Scientist: The target is the small subunit of molybdopterin converting factor from Peptococcaceae, possibly just one domain of it, and the binder is a nanobody.

Target sequence: MTVKIQVKFFAQLAIQTGCRSCTLEVPNNFYQAIEVIGARFNLPAKEKLGTYYSILINGKGYSYGLADNYELKDEDTLAFVPILSGG

Starting nanobody: QVQLVESGGGVVQTGDSLMLSCTVSGHISSIIYDGWFRQTPRKQREFVAAIGVLFGSTIYGNSVKGRFTVSRDNAKNMVYLRMNSLKPEDTAVYFCAVGTRIRAVSSDPSDYDYWGQGTQVTVSS

In silico complex, binder last:
Amino acid sequence: MTVKIQVKFFAQLAIQTGCRSCTLEVPNNFYQAIEVIGARFNLPAKEKLGTYYSILINGKGYSYGLADNYELKDEDTLAFVPILSGG
Amino acid sequence: QVQLVESGGGVVQTGDSLMLSCTVSGHISSIIYDGWFRQTPRKQREFVAAIGVLFGSTIYGNSVKGRFTVSRDNAKNMVYLRMNSLKPEDTAVYFCAVGTRIRAVSSDPSDYDYWGQGTQVTVSS
């Protein structure tokens, strides 16, 4: 099953991907969706990406504690946002 | 071109654990997901597990959920299948495979572009 979501890339990723904001059809499973997004935009693997960026779902920080079956909904927004250490 | 070599197969007893390895070489930057499949003596090919390269997302065949774990070491380009609580029904030739098309991990063997030669696992009662 797929959903239409908005994907937003910030800072260097916006430049690299050419997608400051774009709509994509992705699997509704969150973890499967980010695999497709990463492959679509040629993102680095999570070990490197996670050093500099986090993922927000509808403006809220994503953590690796989400349930394995976490489902995205139509019109959700996934934003790849720079990690700001120290705040 | 991507080459895949499975290892770690052997003969074990019911209830044992075993870990298979798949060494991935060649044009590895094209790989999007890895899969494990198995072929039984009845010549059925069955999906076992798959894992995405970028974020490590996984799916499992129903017959192995909770017993098998797929993992990937991106630095070494190795894919692993840890098999716990093995049963005689798990006896098969296990194949490692990779997909290079942009999509989610898949249980369909037709979504995989390169295949290893297989490694035999035999589970004695």

Where is the site?

Colleague: Mainly on the target's helix from Tyr31 to Arg40 and the following stretch through Leu49, numbering each chain sequentially rather than by an antibody scheme. The nanobody's CDR2 residues 54 to 57 gather around target Glu35, with CDR1 and CDR3 alongside. Every structure and effect on binding here is a computed prediction, not a measurement.

Scientist: What does Gly56Tyr do in CDR2?

Colleague: Predicted affinity is much higher, making this the running best. Glycine offers only a backbone hydrogen bond to target Glu35. Tyrosine keeps it, and also lies against target Glu47 and hydrogen-bonds to it. The gain probably comes from reaching a neighbor that glycine leaves unused.

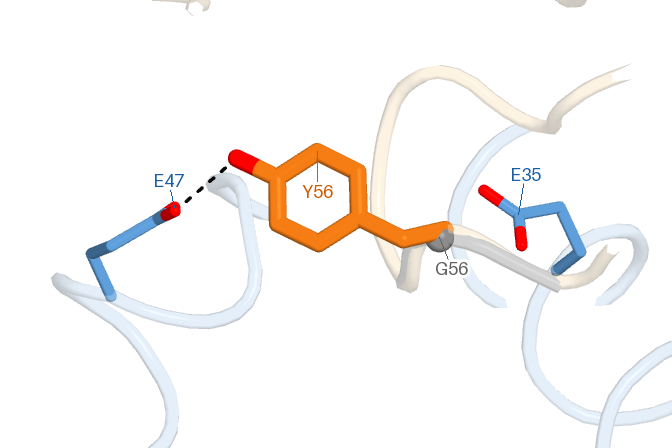
Gly56Tyr near target Glu35 and Glu47, with the old side chain gray, the new one orange and target residues blue. In every panel, a dashed line is a polar contact in that particular model; the text counts only contacts that most of the models share.

Scientist: And Gly52Ser, in the same loop?

Colleague: That variant ranks far lower. Gly52 only grazes target Glu35, and with serine the nanobody has no reliable placement. There may be no room for a side chain, or the loop may need glycine's flexibility.

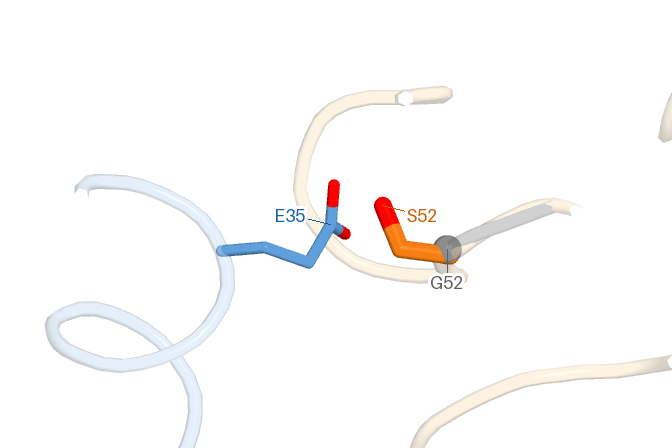
Gly52Ser laid onto the earlier pose, beside target Glu35.

Scientist: How about Ser57Arg + Ile102Arg?

Colleague: Predicted affinity is much lower, and the binding pose becomes uncertain. Ser57 sits against target Tyr31 and hydrogen-bonds to Glu35, while Ile102 in CDR3 rests on target Ala39 and Arg40. Arginine could crowd the first spot or be repelled by Arg40 at the second, but the pair can't tell us which matters.

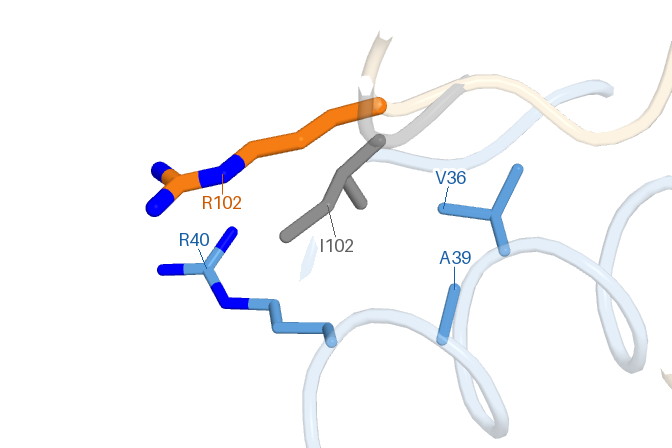
Ile102Arg laid onto the earlier pose, near target Val36, Ala39 and Arg40.

Scientist: What happens with Phe55Trp?

Colleague: It ranks far lower. Phe55 nestles among target Ile34, Glu35, Lys46 and Leu49, with its backbone bonded to Glu35. Tryptophan keeps all that and also reaches target Ile55, so the contacts don't explain the drop. Perhaps the larger ring strains the fit.

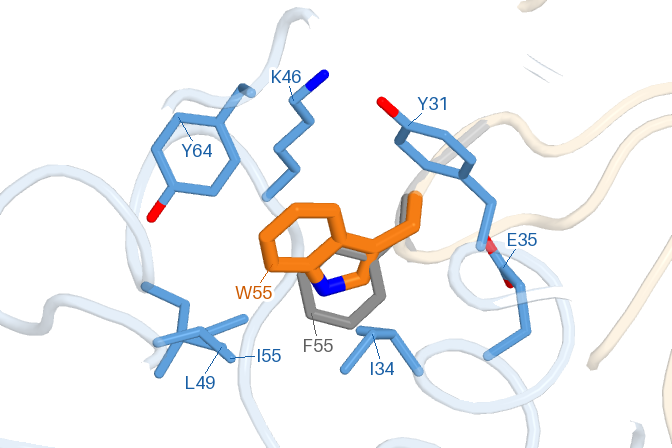
Phe55Trp among target Ile34, Glu35, Lys46, Leu49 and Ile55.

Scientist: And Leu54Ile + Ser57Gly?

Colleague: Predicted affinity is far lower, with no dependable pose. Leu54 lies against target Gly38 and Ala45, and its backbone bonds to Glu35 and the Lys46 backbone. Isoleucine changes that side chain's shape, while glycine removes Ser57's hydroxyl next to target Glu35. Either could contribute.

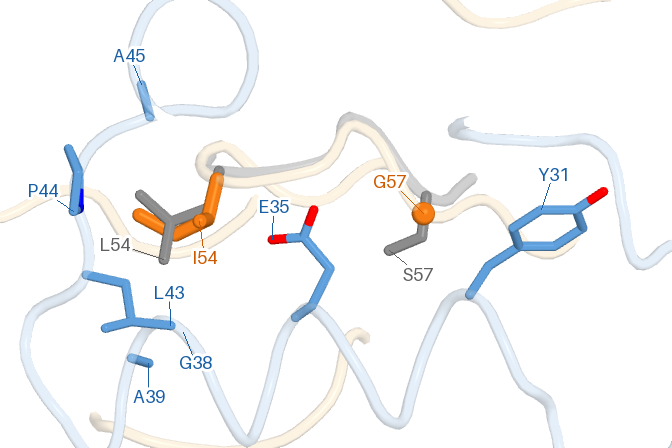
Leu54Ile + Ser57Gly near target Tyr31, Glu35, Gly38 and Ala45.

Scientist: What about Ser57Lys + Arg103Phe?

Colleague: The variant ranks much lower and can't be placed with confidence. Arg103 in CDR3 only brushes target Val36, whereas Ser57 is closely engaged with target Tyr31 and Glu35. Lysine's charge complements glutamate, yet it may be too long to stand in for a short hydroxyl. The phenylalanine could also be responsible.

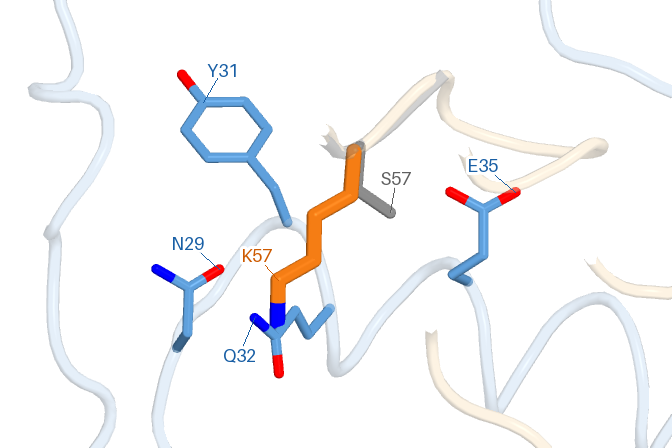
Ser57Lys laid onto the earlier pose, near target Tyr31, Gln32 and Glu35.

Scientist: How does Leu54Phe fare?

Colleague: Its predicted affinity is much lower, and no clear pose emerges. Leucine fits against target Gly38 and Ala45 while its backbone bonds to Glu35 and Lys46. A rigid ring may not fit that close approach without displacing the backbone.

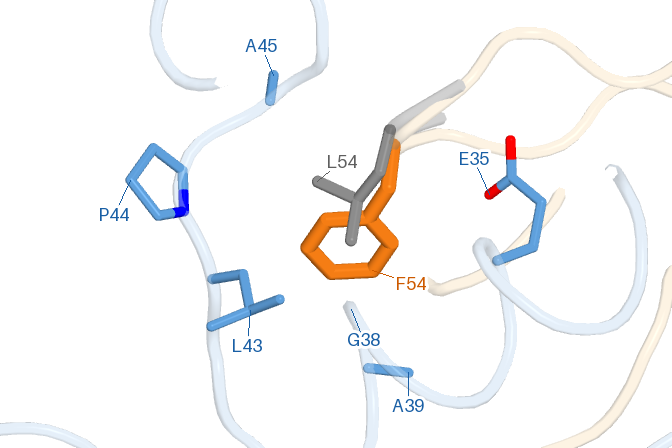
Leu54Phe near target Glu35, Gly38, Ala39 and Ala45.

Scientist: And Phe55His?

Colleague: It ranks far lower, with the nanobody's placement in doubt. Histidine is smaller and more polar than phenylalanine, so it probably makes a poor partner for target Ile34, Leu49 and the hydrocarbon stem of Lys46.

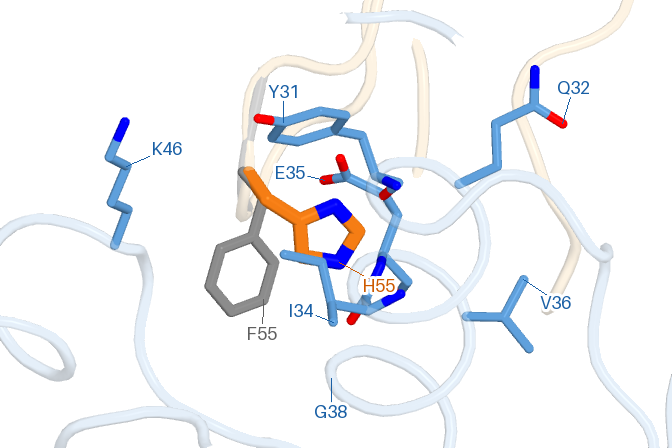
Phe55His laid onto the earlier pose, near target Ile34, Glu35 and Lys46.

Scientist: What does Phe55Tyr give?

Colleague: Lower predicted affinity. Tyrosine gains hydrogen bonds to target Tyr53 and the Pro44 backbone, but loses target Leu49. Elsewhere, Leu54 picks up target Ala39 and Ser57 leans on Glu35, while Tyr56 no longer lies against target Glu47. The new bonds apparently don't repay the altered packing.

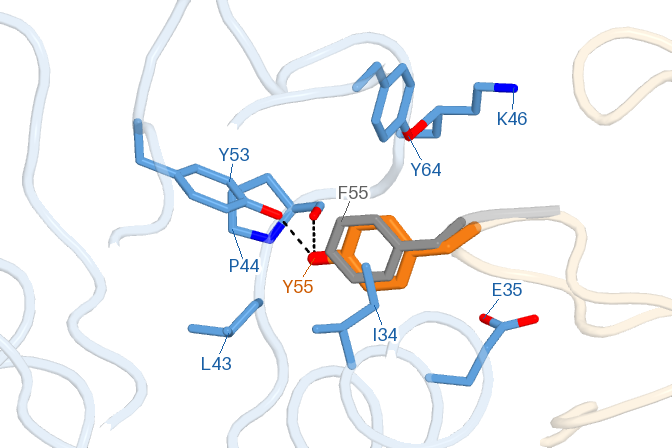
Phe55Tyr among target Ile34, Glu35, Pro44, Lys46 and Tyr53.

Scientist: What about Leu54Ile alone?

Colleague: It ranks lower. The backbone bonds survive, but the side chain trades target Ala45 for Ala39, and Phe55 now touches target Ile55. Branching nearer the backbone seems to suit this spot less well. The drop is milder than with Leu54Ile + Ser57Gly, suggesting that the glycine carries its own cost there.

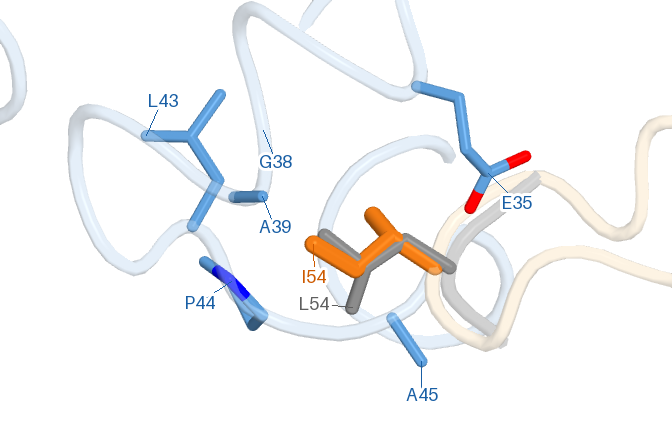
Leu54Ile near target Glu35, Gly38, Ala39 and Ala45.

Scientist: And Ser57Arg + Val105Ala?

Colleague: Predicted affinity is far lower, and the pose is unresolved. Alanine shortens Val105, which meets target Gln32 from CDR3, and arginine replaces the serine bonded to target Glu35. Long, positive residues at 57 keep appearing in low-ranking variants, though always with a second swap, so their role remains an inference.

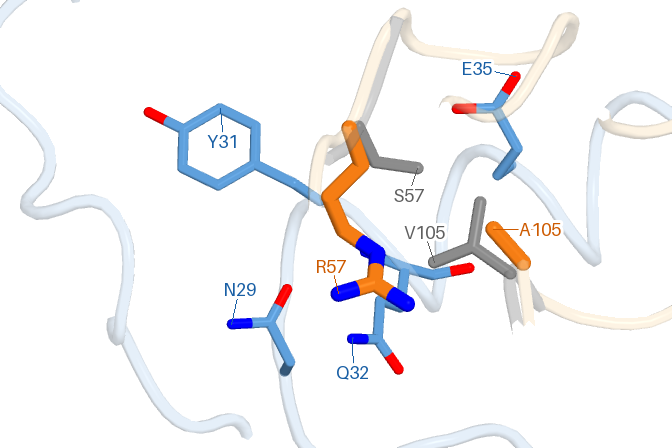
Ser57Arg + Val105Ala laid onto the earlier pose, near target Tyr31, Gln32 and Glu35.

Scientist: How does Ile28Thr + Val105Ile do?

Colleague: It ranks higher and becomes the running best, keeping Tyr56. Position 28 in CDR1 has no lasting target contact either way. Ile105 rests on target Gln32 as valine does, and adds a backbone hydrogen bond to it. Leu54 gains target Ala39, and Ser57 gains a bond to the target's Tyr31 backbone and packing against Glu35.

Meanwhile Val53 loses its backbone bond to target Glu35, Ile102 leaves target Arg40, and Ala104 leaves target Gln32. The interface seems to resettle, but neither swap can be credited alone.

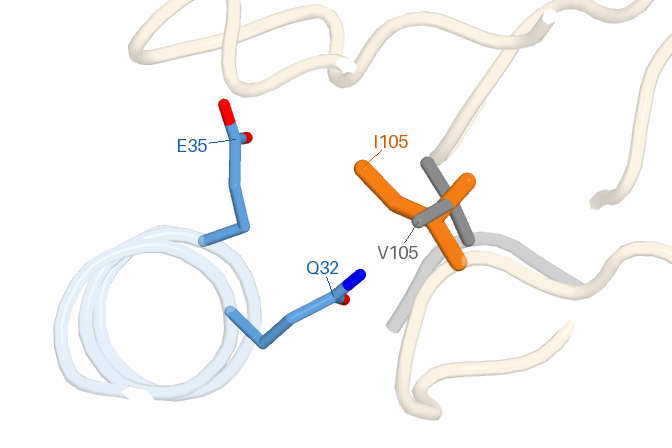
Val105Ile near target Gln32 and Glu35.

Scientist: What about Ile102Leu?

Colleague: That variant ranks much lower, without a trustworthy pose. Ile102 sits against target Ala39. Leucine has the same size and similar hydrophobicity, so branching may matter, either for that contact or for the shape of CDR3.

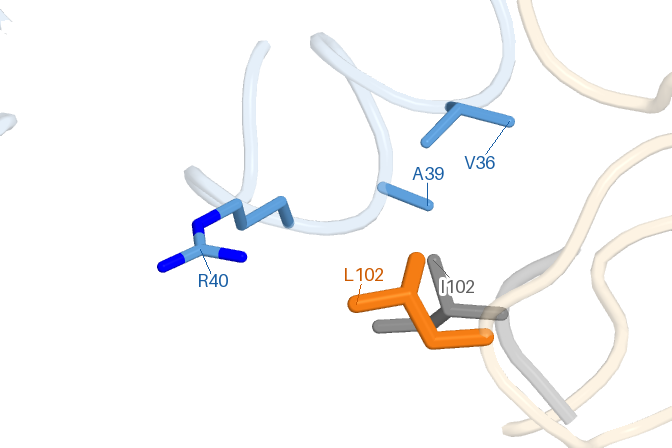
Ile102Leu near target Val36, Ala39 and Arg40.

Scientist: And Ser57Thr?

Colleague: Predicted affinity is higher, so threonine joins the running best. Like serine, it lies against target Tyr31 and Glu35, bonds to the Tyr31 backbone, and bonds to Glu35 through both backbone and side chain. The unchanged contacts don't explain the gain. The extra methyl may fill space or steady the hydroxyl.

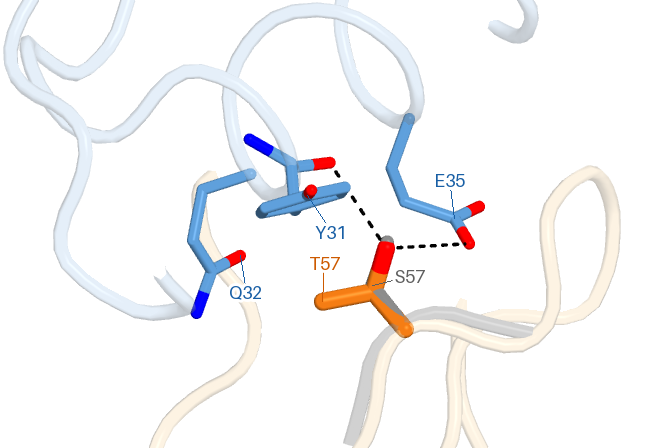
Ser57Thr beside target Tyr31, Gln32 and Glu35.

Scientist: What does reverting with Tyr56Gly do?

Colleague: It ranks lower. The backbone bond to target Glu35 stays, but the hydrogen bond to Glu47 goes, along with the ring's contact with Glu47 and, in this background, Lys46. That supports a continuing contribution from the tyrosine side chain.

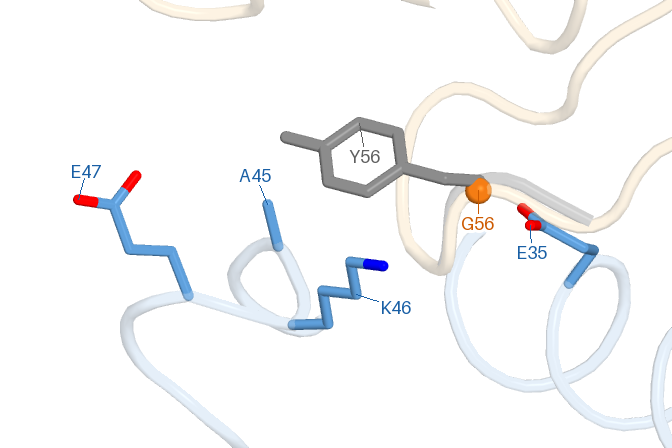
Tyr56Gly near target Glu35, Ala45, Lys46 and Glu47.

Scientist: How about Phe55Asp?

Colleague: Predicted affinity is much lower, and the complex has no convincing arrangement. Aspartate removes the ring that meets target Ile34 and Leu49 and brings negative charge close to Glu35. Both are probably unfavorable, despite the nearby target Lys46.

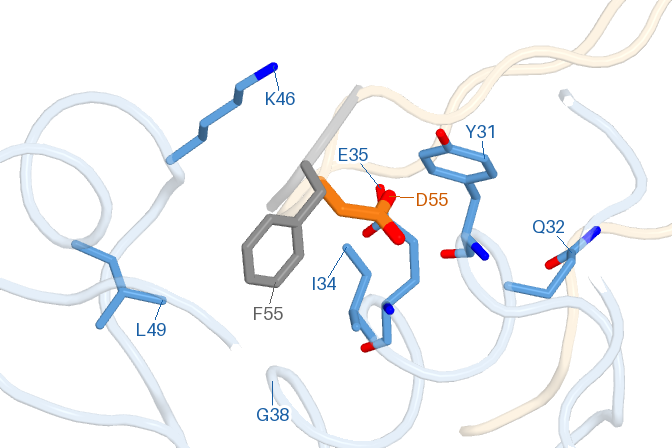
Phe55Asp laid onto the earlier pose, among target Ile34, Glu35, Lys46 and Leu49.

Scientist: And Leu54Val + Tyr56Leu?

Colleague: The pair ranks far lower, though both positions keep their backbone bonds. Valine still touches target Gly38 but loses Ala39 and Ala45. Leu56 touches target Glu47 without hydrogen-bonding to it, and loses Lys46. Phe55 shifts from target Leu49 toward Leu43 and Tyr53, and Val53 regains its backbone bond to target Glu35. Both swaps shed contacts, so the cost may be shared.

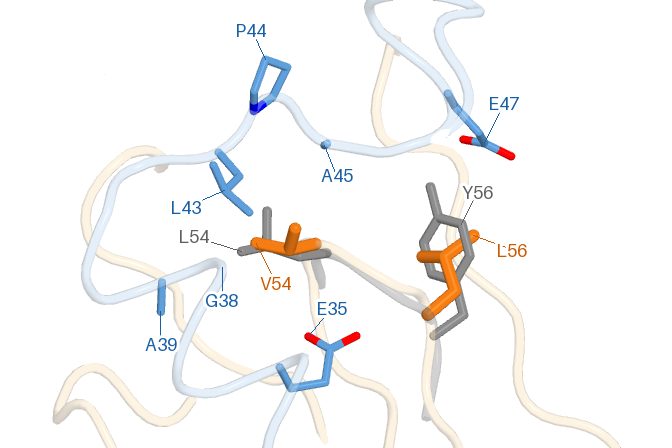
Leu54Val + Tyr56Leu near target Glu35, Gly38, Ala39, Ala45 and Glu47.

Scientist: What happens with Val53Leu?

Colleague: Its predicted affinity is lower. Both residues only skim target Glu35 and Ala45, so the contacts offer no explanation. An effect on the shape of CDR2 is possible.

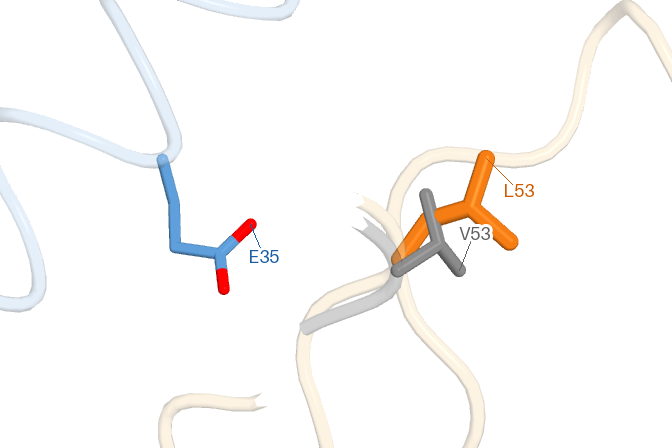
Val53Leu beside target Glu35.

Scientist: Which design is best overall?

Colleague: The one carrying Ile28Thr + Gly56Tyr + Ser57Thr + Val105Ile. It ranks far higher than the start, and its interface is predicted with confidence.

Final nanobody: QVQLVESGGGVVQTGDSLMLSCTVSGHTSSIIYDGWFRQTPRKQREFVAAIGVLFYTTIYGNSVKGRFTVSRDNAKNMVYLRMNSLKPEDTAVYFCAVGTRIRAISSDPSDYDYWGQGTQVTVSS

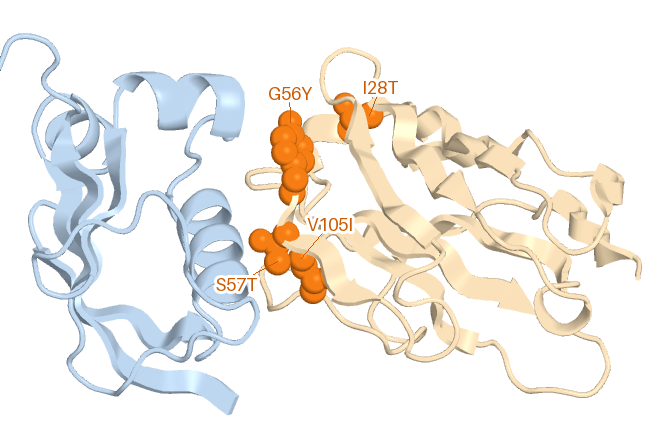
The final complex, with the target pale blue, the nanobody pale orange and side chains that differ from the start as orange spheres.

Scientist: So what does this target want from a binder?

Colleague: The predictions favor a CDR2 whose backbone, from 54 to 57, hydrogen-bonds to target Glu35, with closely fitted side chains. That means leucine at 54 against target Gly38, Ala39 and Ala45, and phenylalanine at 55 against target Ile34, Lys46 and Leu49. Tyrosine at 56 supplies both a ring and a hydrogen bond for target Glu47, and threonine at 57 offers a compact hydroxyl beside target Tyr31 and Glu35.

Around that core, the nanobody's Ile32 and Ile102 meet target Ala39, Ala104 meets target Pro27, and Ile105, favored together with Thr28, engages target Gln32.

The predictions argue against enlarging Gly52 or Val53, reshaping Leu54 or Ile102, and putting a bigger, more polar or charged residue at 55. Less certainly, they disfavor glycine or long positive side chains at 57. Shape appears to matter as much as chemistry here, since even swaps between leucine and isoleucine lower predicted affinity.